# Tuning a minibinder against a DUF600 family protein

The target is a DUF600 family protein from Eubacteriales, possibly a single domain of it. Its binding site combines a stretch of strand and loop with neighbouring helices, mixing hydrophobic and acidic side chains.

Target sequence: MIFEDAFTEKQSEIISMFLEVIGDNVDTIYVFIQSDEWSAMETCAFGVKGSILGNLEAGISDKDILEIFDVIEDEIIPELEDICKEYDMPMPQEFRYVYNVASGAFDSNYRYGEELSALEDYNSGIEAQKWIDSFKV

Starting 78-residue minibinder: MLTEEEILKEVRRALSILAYLAMQERGEESEELKREVAEELAELFGISVEEVEEAFRYTMSGGISARDFYEALERFRQ

Backbone model:
């Protein structure tokens, strides 16, 4: 198994957790993760009939969302770190996912520590909101 | 009782929850959850919930760092 296969397989587990909690009304899943040894910030949003909604408006409980975030931080992130270490690859500190429910198209983008540390006044909450807003018409 | 590492992990988890809920418009149920998380931190640090909320507001205005949140909470303990 090559690095990209191992890394992508682990990331797909995140999308699978969201697929188990969304209703039929959701057509797109947006996930933003910022994680390093000092910080953990996750957020998500849901495409519904041309709108981008938070979890409650999309019919998904806070409990379900926060349980997914716990698994991301307690299991997925450490496993991704182990994969990166095994293959001598850098670990991303920022993950941006867009998943189309109908097509199964999965778009992932990453930023790394050197890149983030070069930014003046980085705030993961602001970055996430700007990113999610970029998909709104 | 808890190591610094274990305390930081709890602070990091609490920050993740509080930050997510704060970025969303929420009803009464989410306010209860925020309060519960803040009460757990208040007990852990021996400070008031209002002091936890103040430390959180400070942290949200910066880089949303668990280290910064931990340090802000510690300052109220003294």
């Amino acid at each position: 198994m090559i690095f990209e296969d191992a890394f992508t397989e682990k990331q797909s587990e995140i999308i699978s957790m969201f697929l188990e909690v969304i209703g039929d009304n959701v057509d797109t899943i947006y996930v933003f993760i910022q994680s390093d040894e000092w910080s953990a910030m996750e957020t998500c949003a849901f495409g519904v009939k041309g709108s981008i909604l938070g979890n409650l408006e999309a019919g998904i409980s806070d409990k379900d969302i926060l349980e997914i975030f716990d698994v991301i931080e307690d299991e997925i992130i450490p496993e991704l770190e182990d994969i990166c270490k095994e293959y001598d690859m850098p670990m991303p500190q920022e993950f941006r996912y867009v998943y189309n429910v109908a097509s199964g198209a999965f778009d992932s983008n990453y930023r790394y520590g050197e890149e983030l540390s070069a930014l003046e006044d980085y705030n993961s909450g602001i970055e996430a909101q700007k990113w999610i807003d970029s998909f709104k018409v | 009782m808890l190591t610094e590492e274990e305390i930081l992990k709890e602070v990091r988890r609490a920050l993740s929850i509080l930050a997510y809920l704060a970025m969303q418009e929420r009803g009464e149920e989410s306010e209860e959850l925020k309060r519960e998380v803040a009460e757990e931190l208040a007990e852990l640090f021996g400070i008031s919930v209002e002091e936890v909320e103040e430390a959180f507001r400070y942290t949200m205005s910066g880089g949303i760092s668990a280290r910064d949140f931990y340090e802000a909470l510690e300052r109220f303990r003294q």

All structures and binding effects here are computed, not measured. Each variant changes the binder and is compared with the reference, the best design so far.

## 1. Y20Q and M60N

Y20, in helix 1, packs against target T43, C44, I65 and F69 and hydrogen-bonds to N55. M60, in helix 3, bonds through its backbone to target N123. With both replaced, predicted binding is much weaker, and no reliable pose emerges. Glutamine probably cannot fill the ring's space, though either change could be responsible.

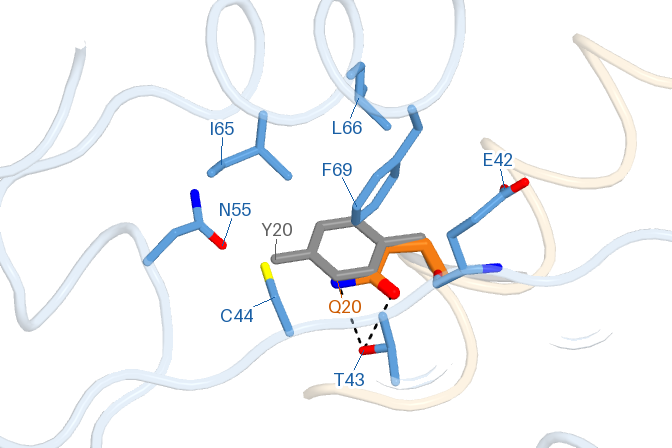
Y20Q near target T43, C44, N55, I65 and F69, with the old side chain gray, the new one orange and target residues blue. Here and below, any dashes link polar atoms that lie close in one sampled model; some don't hold up in repeat predictions, and the text doesn't count them.

## 2. R13E and Y20L

R13, in helix 1, forms a salt bridge with target D70, while Y20 fills the patch around target F69. The pair is predicted to be very harmful, leaving the binder without a convincing placement. Glutamate would face a like charge, and leucine lacks tyrosine's reach and hydroxyl; both are plausible causes.

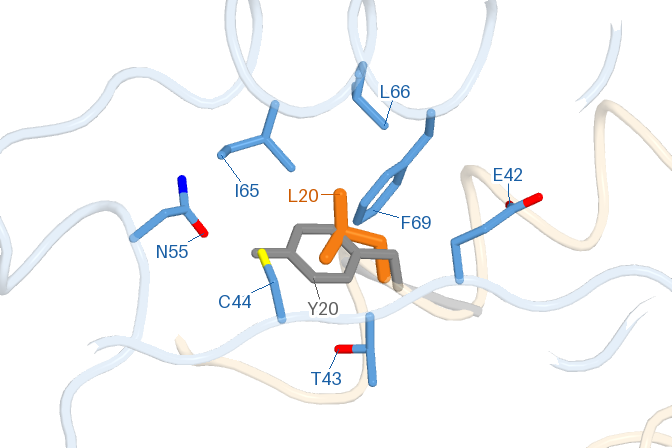
Y20L beside target T43, C44, N55, I65 and F69.

## 3. M60A

This change shortens M60, whose contact with target N123 uses only its backbone. Predicted binding is far weaker, with no dependable pose. Alanine has the same backbone, so the contacts do not explain this. Methionine may support the binder's own fold.

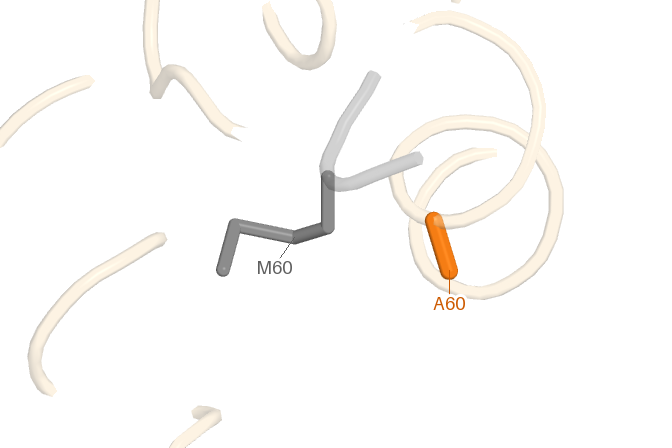
M60A laid onto the reference pose, with no target residue close enough to draw.

## 4. G62A

Binder G62, in helix 3, also makes a backbone hydrogen bond to target N123. Alanine here is predicted to be helpful, and the variant becomes the reference. A62 has no lasting target contact. Y20 gains packing on target N55, while R12 loses its contacts with target S35 and A40. Alanine favors helices more than glycine does, so it may steady this segment.

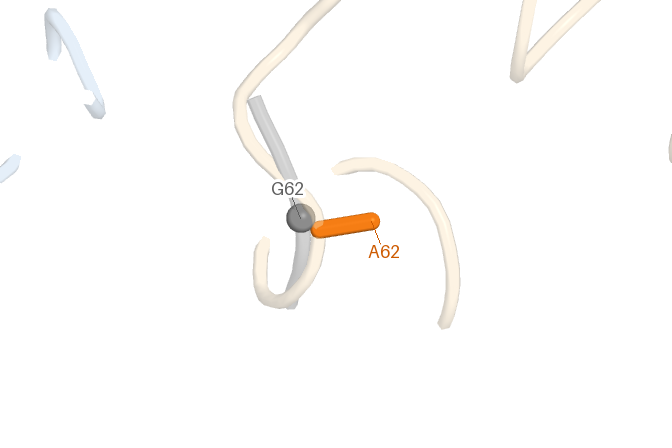
G62A, with no target residue near enough to show.

## 5. M23N and R26Q

M23, in helix 1, rests on target T43 and G125. R26, in the following loop, hydrogen-bonds to target N55, packs on L56 and pairs with D62. Predicted binding is weaker. Neither new residue holds a contact, and binder L21 and L33 settle against target D62. Lost hydrophobic packing, lost charge or both could account for the decline.

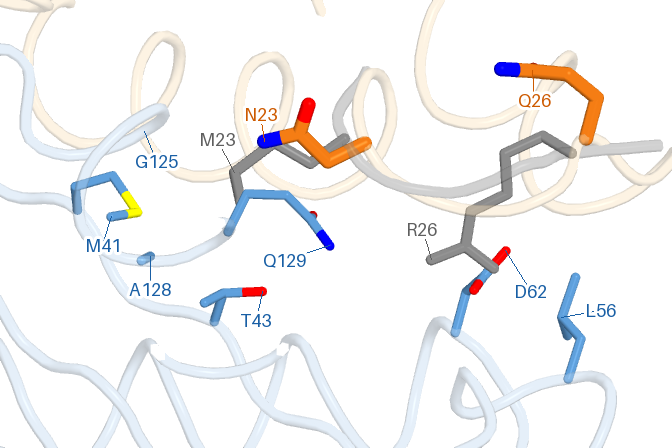
M23N and R26Q among target M41, T43, L56, D62 and G125.

## 6. R26I and S65N

R26 engages target N55, L56 and D62, whereas binder S65, in a loop, only grazes target W38 and S39. Together the changes are predicted to be strongly harmful, and the pose becomes uncertain. Isoleucine cannot reproduce arginine's polar contacts, making it the likelier culprit, though it is not tested alone.

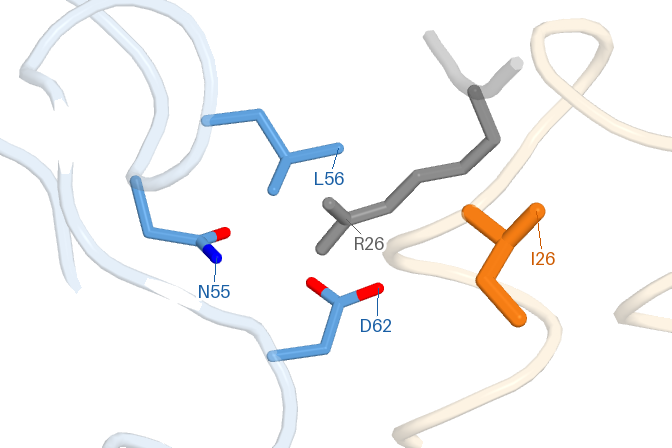
R26I laid onto the reference pose beside target N55, L56 and D62.

## 7. S61Q and S65N

Binder S61, in helix 3, just brushes target N123, and S65 lies at the edge of target W38 and S39. Predicted binding is stronger, so both changes join G62A in the reference.

The new side chains remain peripheral. R12 regains target S35 and A40, S16 trades its hydrogen bond to target E42 for packing on A40, and R13 loses a salt bridge to target D74. The benefit seems indirect and cannot be assigned to either change. S65N is tolerated here, which strengthens the suspicion against R26I.

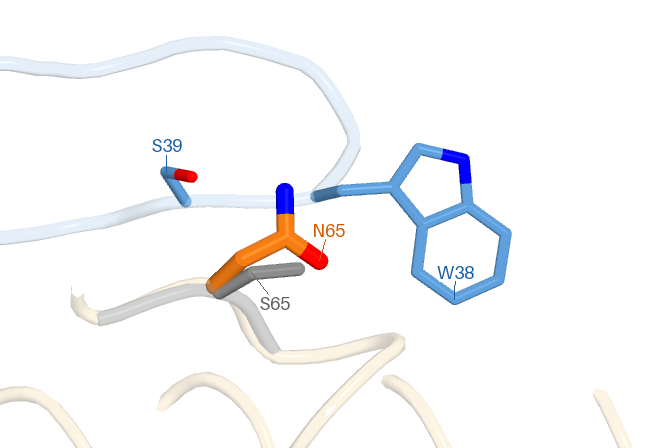
S65N beside target W38 and S39.

## 8. M23P and L33N

M23 lies against target T43 and G125, and L33, in helix 2, against target D62. The result is much weaker predicted binding. N33 hydrogen-bonds to D62, but P23 holds no contact and the binder shifts: L8 leaves target W38, and R12 loses its bonds to target S35 and D36. Proline may distort helix 1, although L33N could contribute.

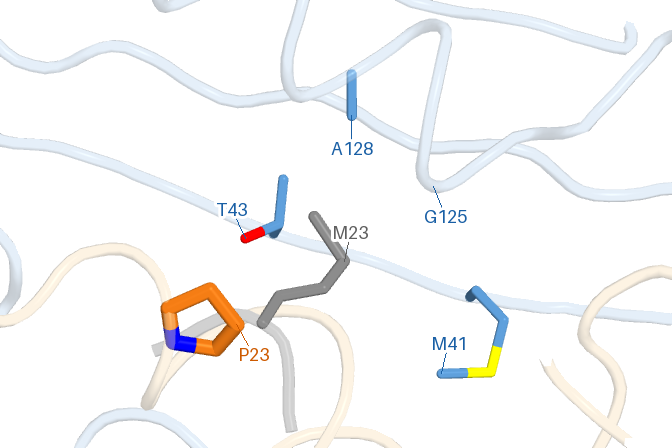
M23P near target M41, T43, G125 and A128.

## 9. S16T

S16, in helix 1, packs on target A40. Adding a methyl group is predicted to be very harmful, and no trustworthy pose remains. Threonine's branched side chain may crowd this close approach to the target strand, and it also suits helices poorly.

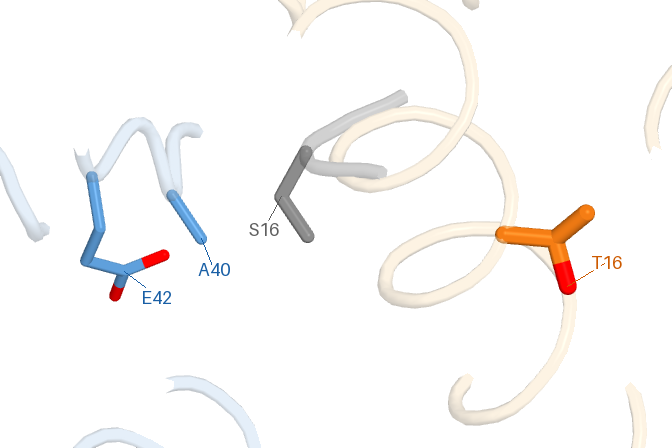
S16T laid onto the reference pose near target A40 and E42.

## 10. Y20S and Q24T

Y20 contacts target T43, C44, N55, I65 and F69, and loop residue Q24 hydrogen-bonds to target T43. Predicted binding is weaker with the two smaller residues. S20 still touches F69 and bonds to the backbone of target E42, while T24 only skims T43 and N55. The R13 bridge to target D70 also disappears. New hydrogen bonds, including two from S16, apparently fail to repay these losses.

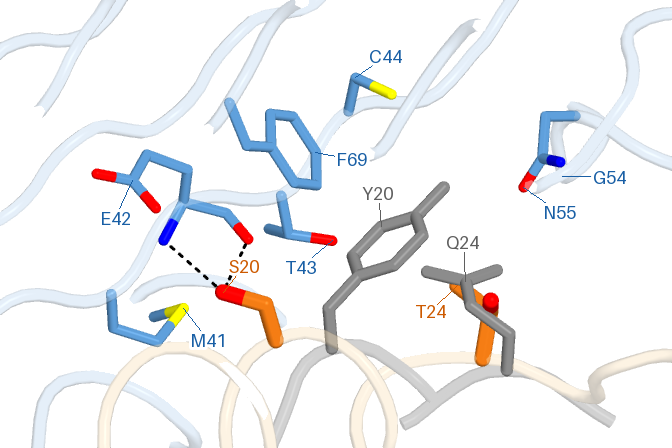
Y20S and Q24T near target E42, T43, C44, N55 and F69.

## 11. I17F and S30N

I17, in helix 1, packs on target L66, and S30, in helix 2, hydrogen-bonds to target D62. These changes are predicted to be highly harmful. F17 still meets L66, but N30 loses the bond, and new salt bridges from binder K9 and R13 to target D74 do not compensate. The ring may fit poorly, though the contacts do not settle the cause.

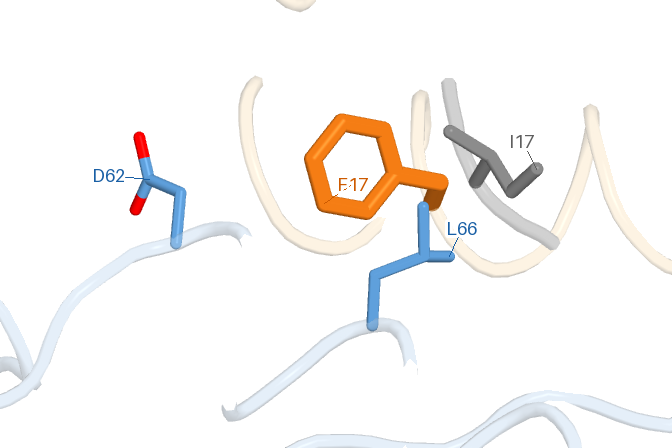
I17F near target D62 and L66.

## 12. Q61G

Binder Q61 makes only glancing contact with target N123. Without its side chain, predicted binding is weaker. G61 remains just as marginal, and binder L33 moves from target D62 to L66. As at position 62, glycine may leave helix 3 too flexible.

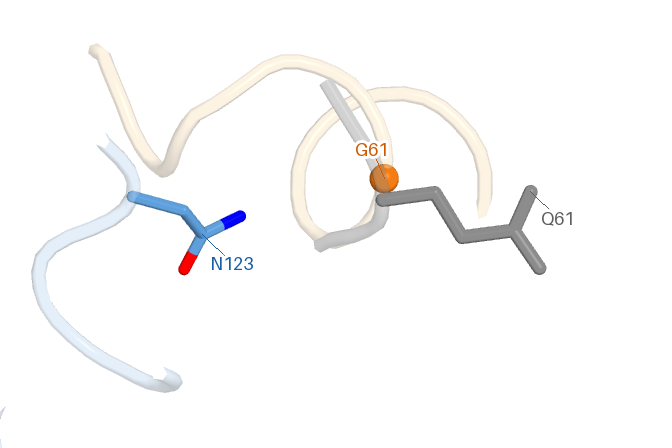
Q61G beside target N123.

## 13. R12V and M60N

R12, in helix 1, hydrogen-bonds to target S35 and the backbones of D36 and S39, packs on S39 and A40, and pairs with E73. M60 bonds to target N123. Predicted binding is far weaker, with no credible pose. Valine cannot supply arginine's polar network, but M60A alone was also very costly, so R12V cannot take all the blame.

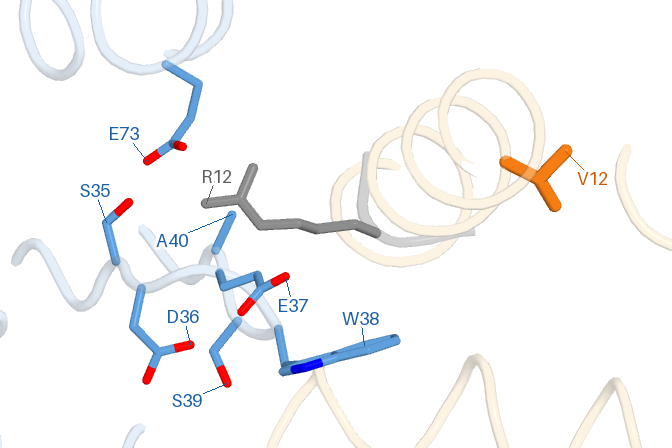
R12V laid onto the reference pose near target S35, D36, S39, A40 and E73.

## 14. R26Y and L33Y

In this reference R26 has no persistent target contact, and L33 packs on target D62. The two tyrosines are predicted to be very harmful. Y26 finds no partner, Y33 lies on target L66, and S16 regains its bond to target E42. These modest differences do not explain so large a loss.

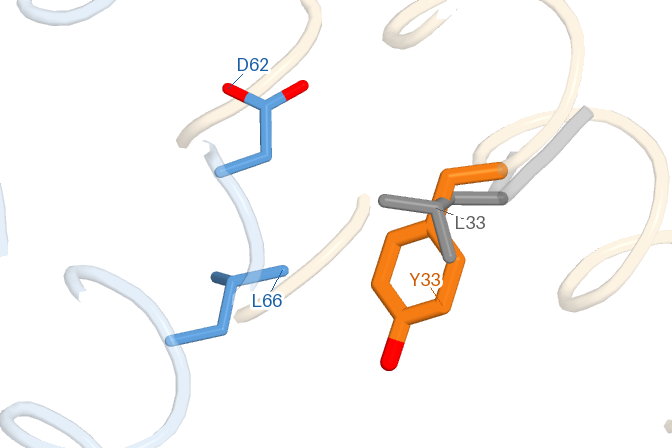
L33Y near target D62 and L66.

## 15. R13K

R13 forms the salt bridge to target D70, and lysine keeps its positive charge. Predicted binding is much weaker, and the pose is no longer reliable. Charge alone seems insufficient; arginine's longer reach and broad hydrogen-bonding group may be needed.

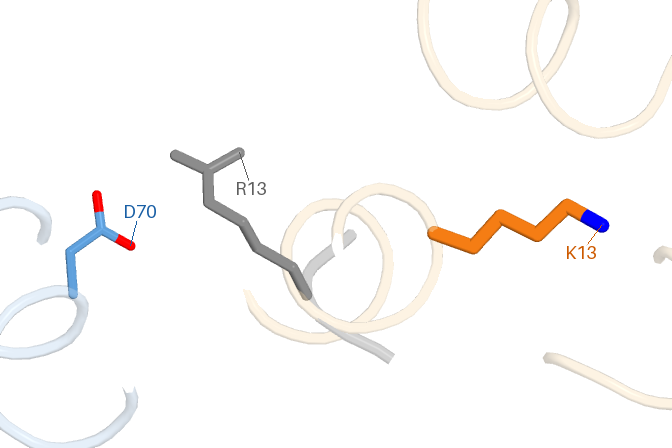
R13K laid onto the reference pose beside target D70.

## 16. G27S

G27, in the loop after helix 1, has no stable target contact. Serine is predicted to be helpful and is carried into the reference. S27 only brushes target L56 and D62, but its neighbours rearrange. L21 gains packing on target L66, and E29 packs on target D62 and bonds to its backbone, as S30 and L33 let go of that residue. Serine may restrict the loop to a better-fitting shape.

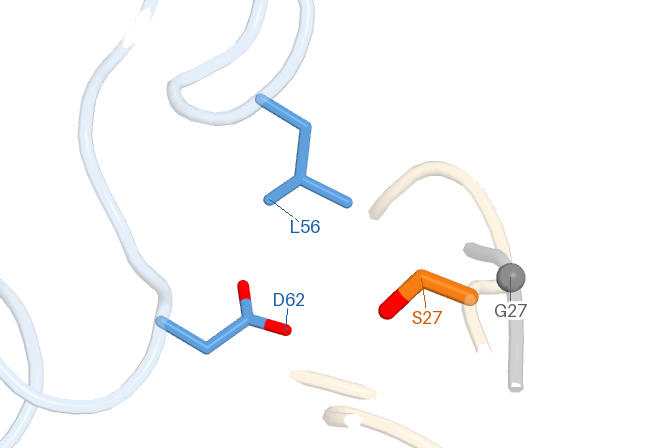
G27S near target L56 and D62.

## 17. M23L

M23 packs on target G125, and leucine keeps the position hydrophobic. This variant's predicted binding is weaker. L23 scarcely reaches target M41 and G125, and E29 loses its bond to the backbone of target D62. Methionine's long, flexible chain probably reaches this surface better, consistent with the lost contacts of asparagine and proline.

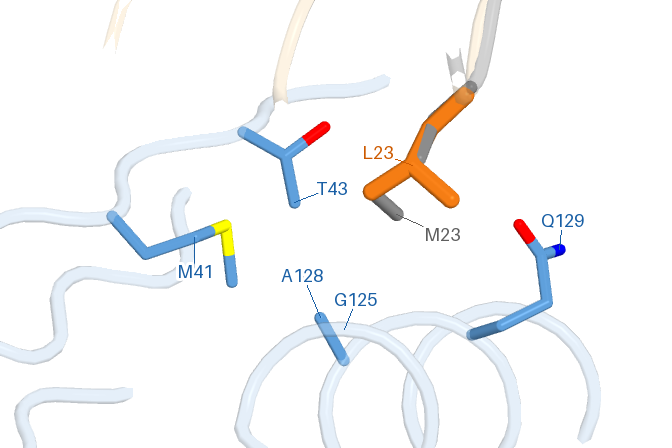
M23L among target M41, T43, G125, A128 and Q129.

## What this target wants from a binder

The best design is variant 16, carrying G27S, S61Q, G62A and S65N. Its predicted binding is much stronger than that of the start, and its interface is confidently modelled.

Final sequence: MLTEEEILKEVRRALSILAYLAMQERSEESEELKREVAEELAELFGISVEEVEEAFRYTMQAGINARDFYEALERFRQ

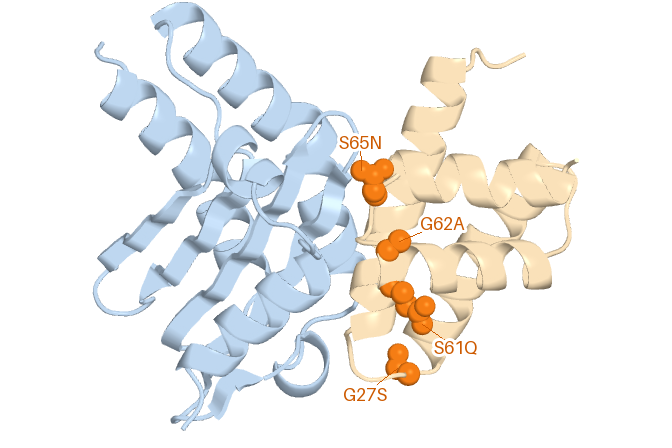
The final complex, with the target pale blue, the binder pale orange and side chains that differ from the start as orange spheres.

The predictions favor an interface carried by binder helix 1. It needs arginine at 13 for target D70, a small serine at 16 against target A40, and methionine at 23 over target G125. They also favor keeping R12 for the target's S35–A40 stretch and E73, Y20 for the patch around target F69, and I17 on target L66, although these were changed only in pairs. Alongside, binder L8 and R67 pack on target W38, and the backbones of binder M60 and A66 bond to target N123 and W38, respectively.

The predicted gains come at the margins, where changes may firm up helix 3 and the loop after helix 1. The predictions argue against replacing M60, putting glycine at 61 or 62, or assuming that similar residues are interchangeable: R13K, S16T and M23L each weaken modelled binding. Binder E25 and E29 remain near like charges on target E57 and D62, and whether relieving this would help is untested.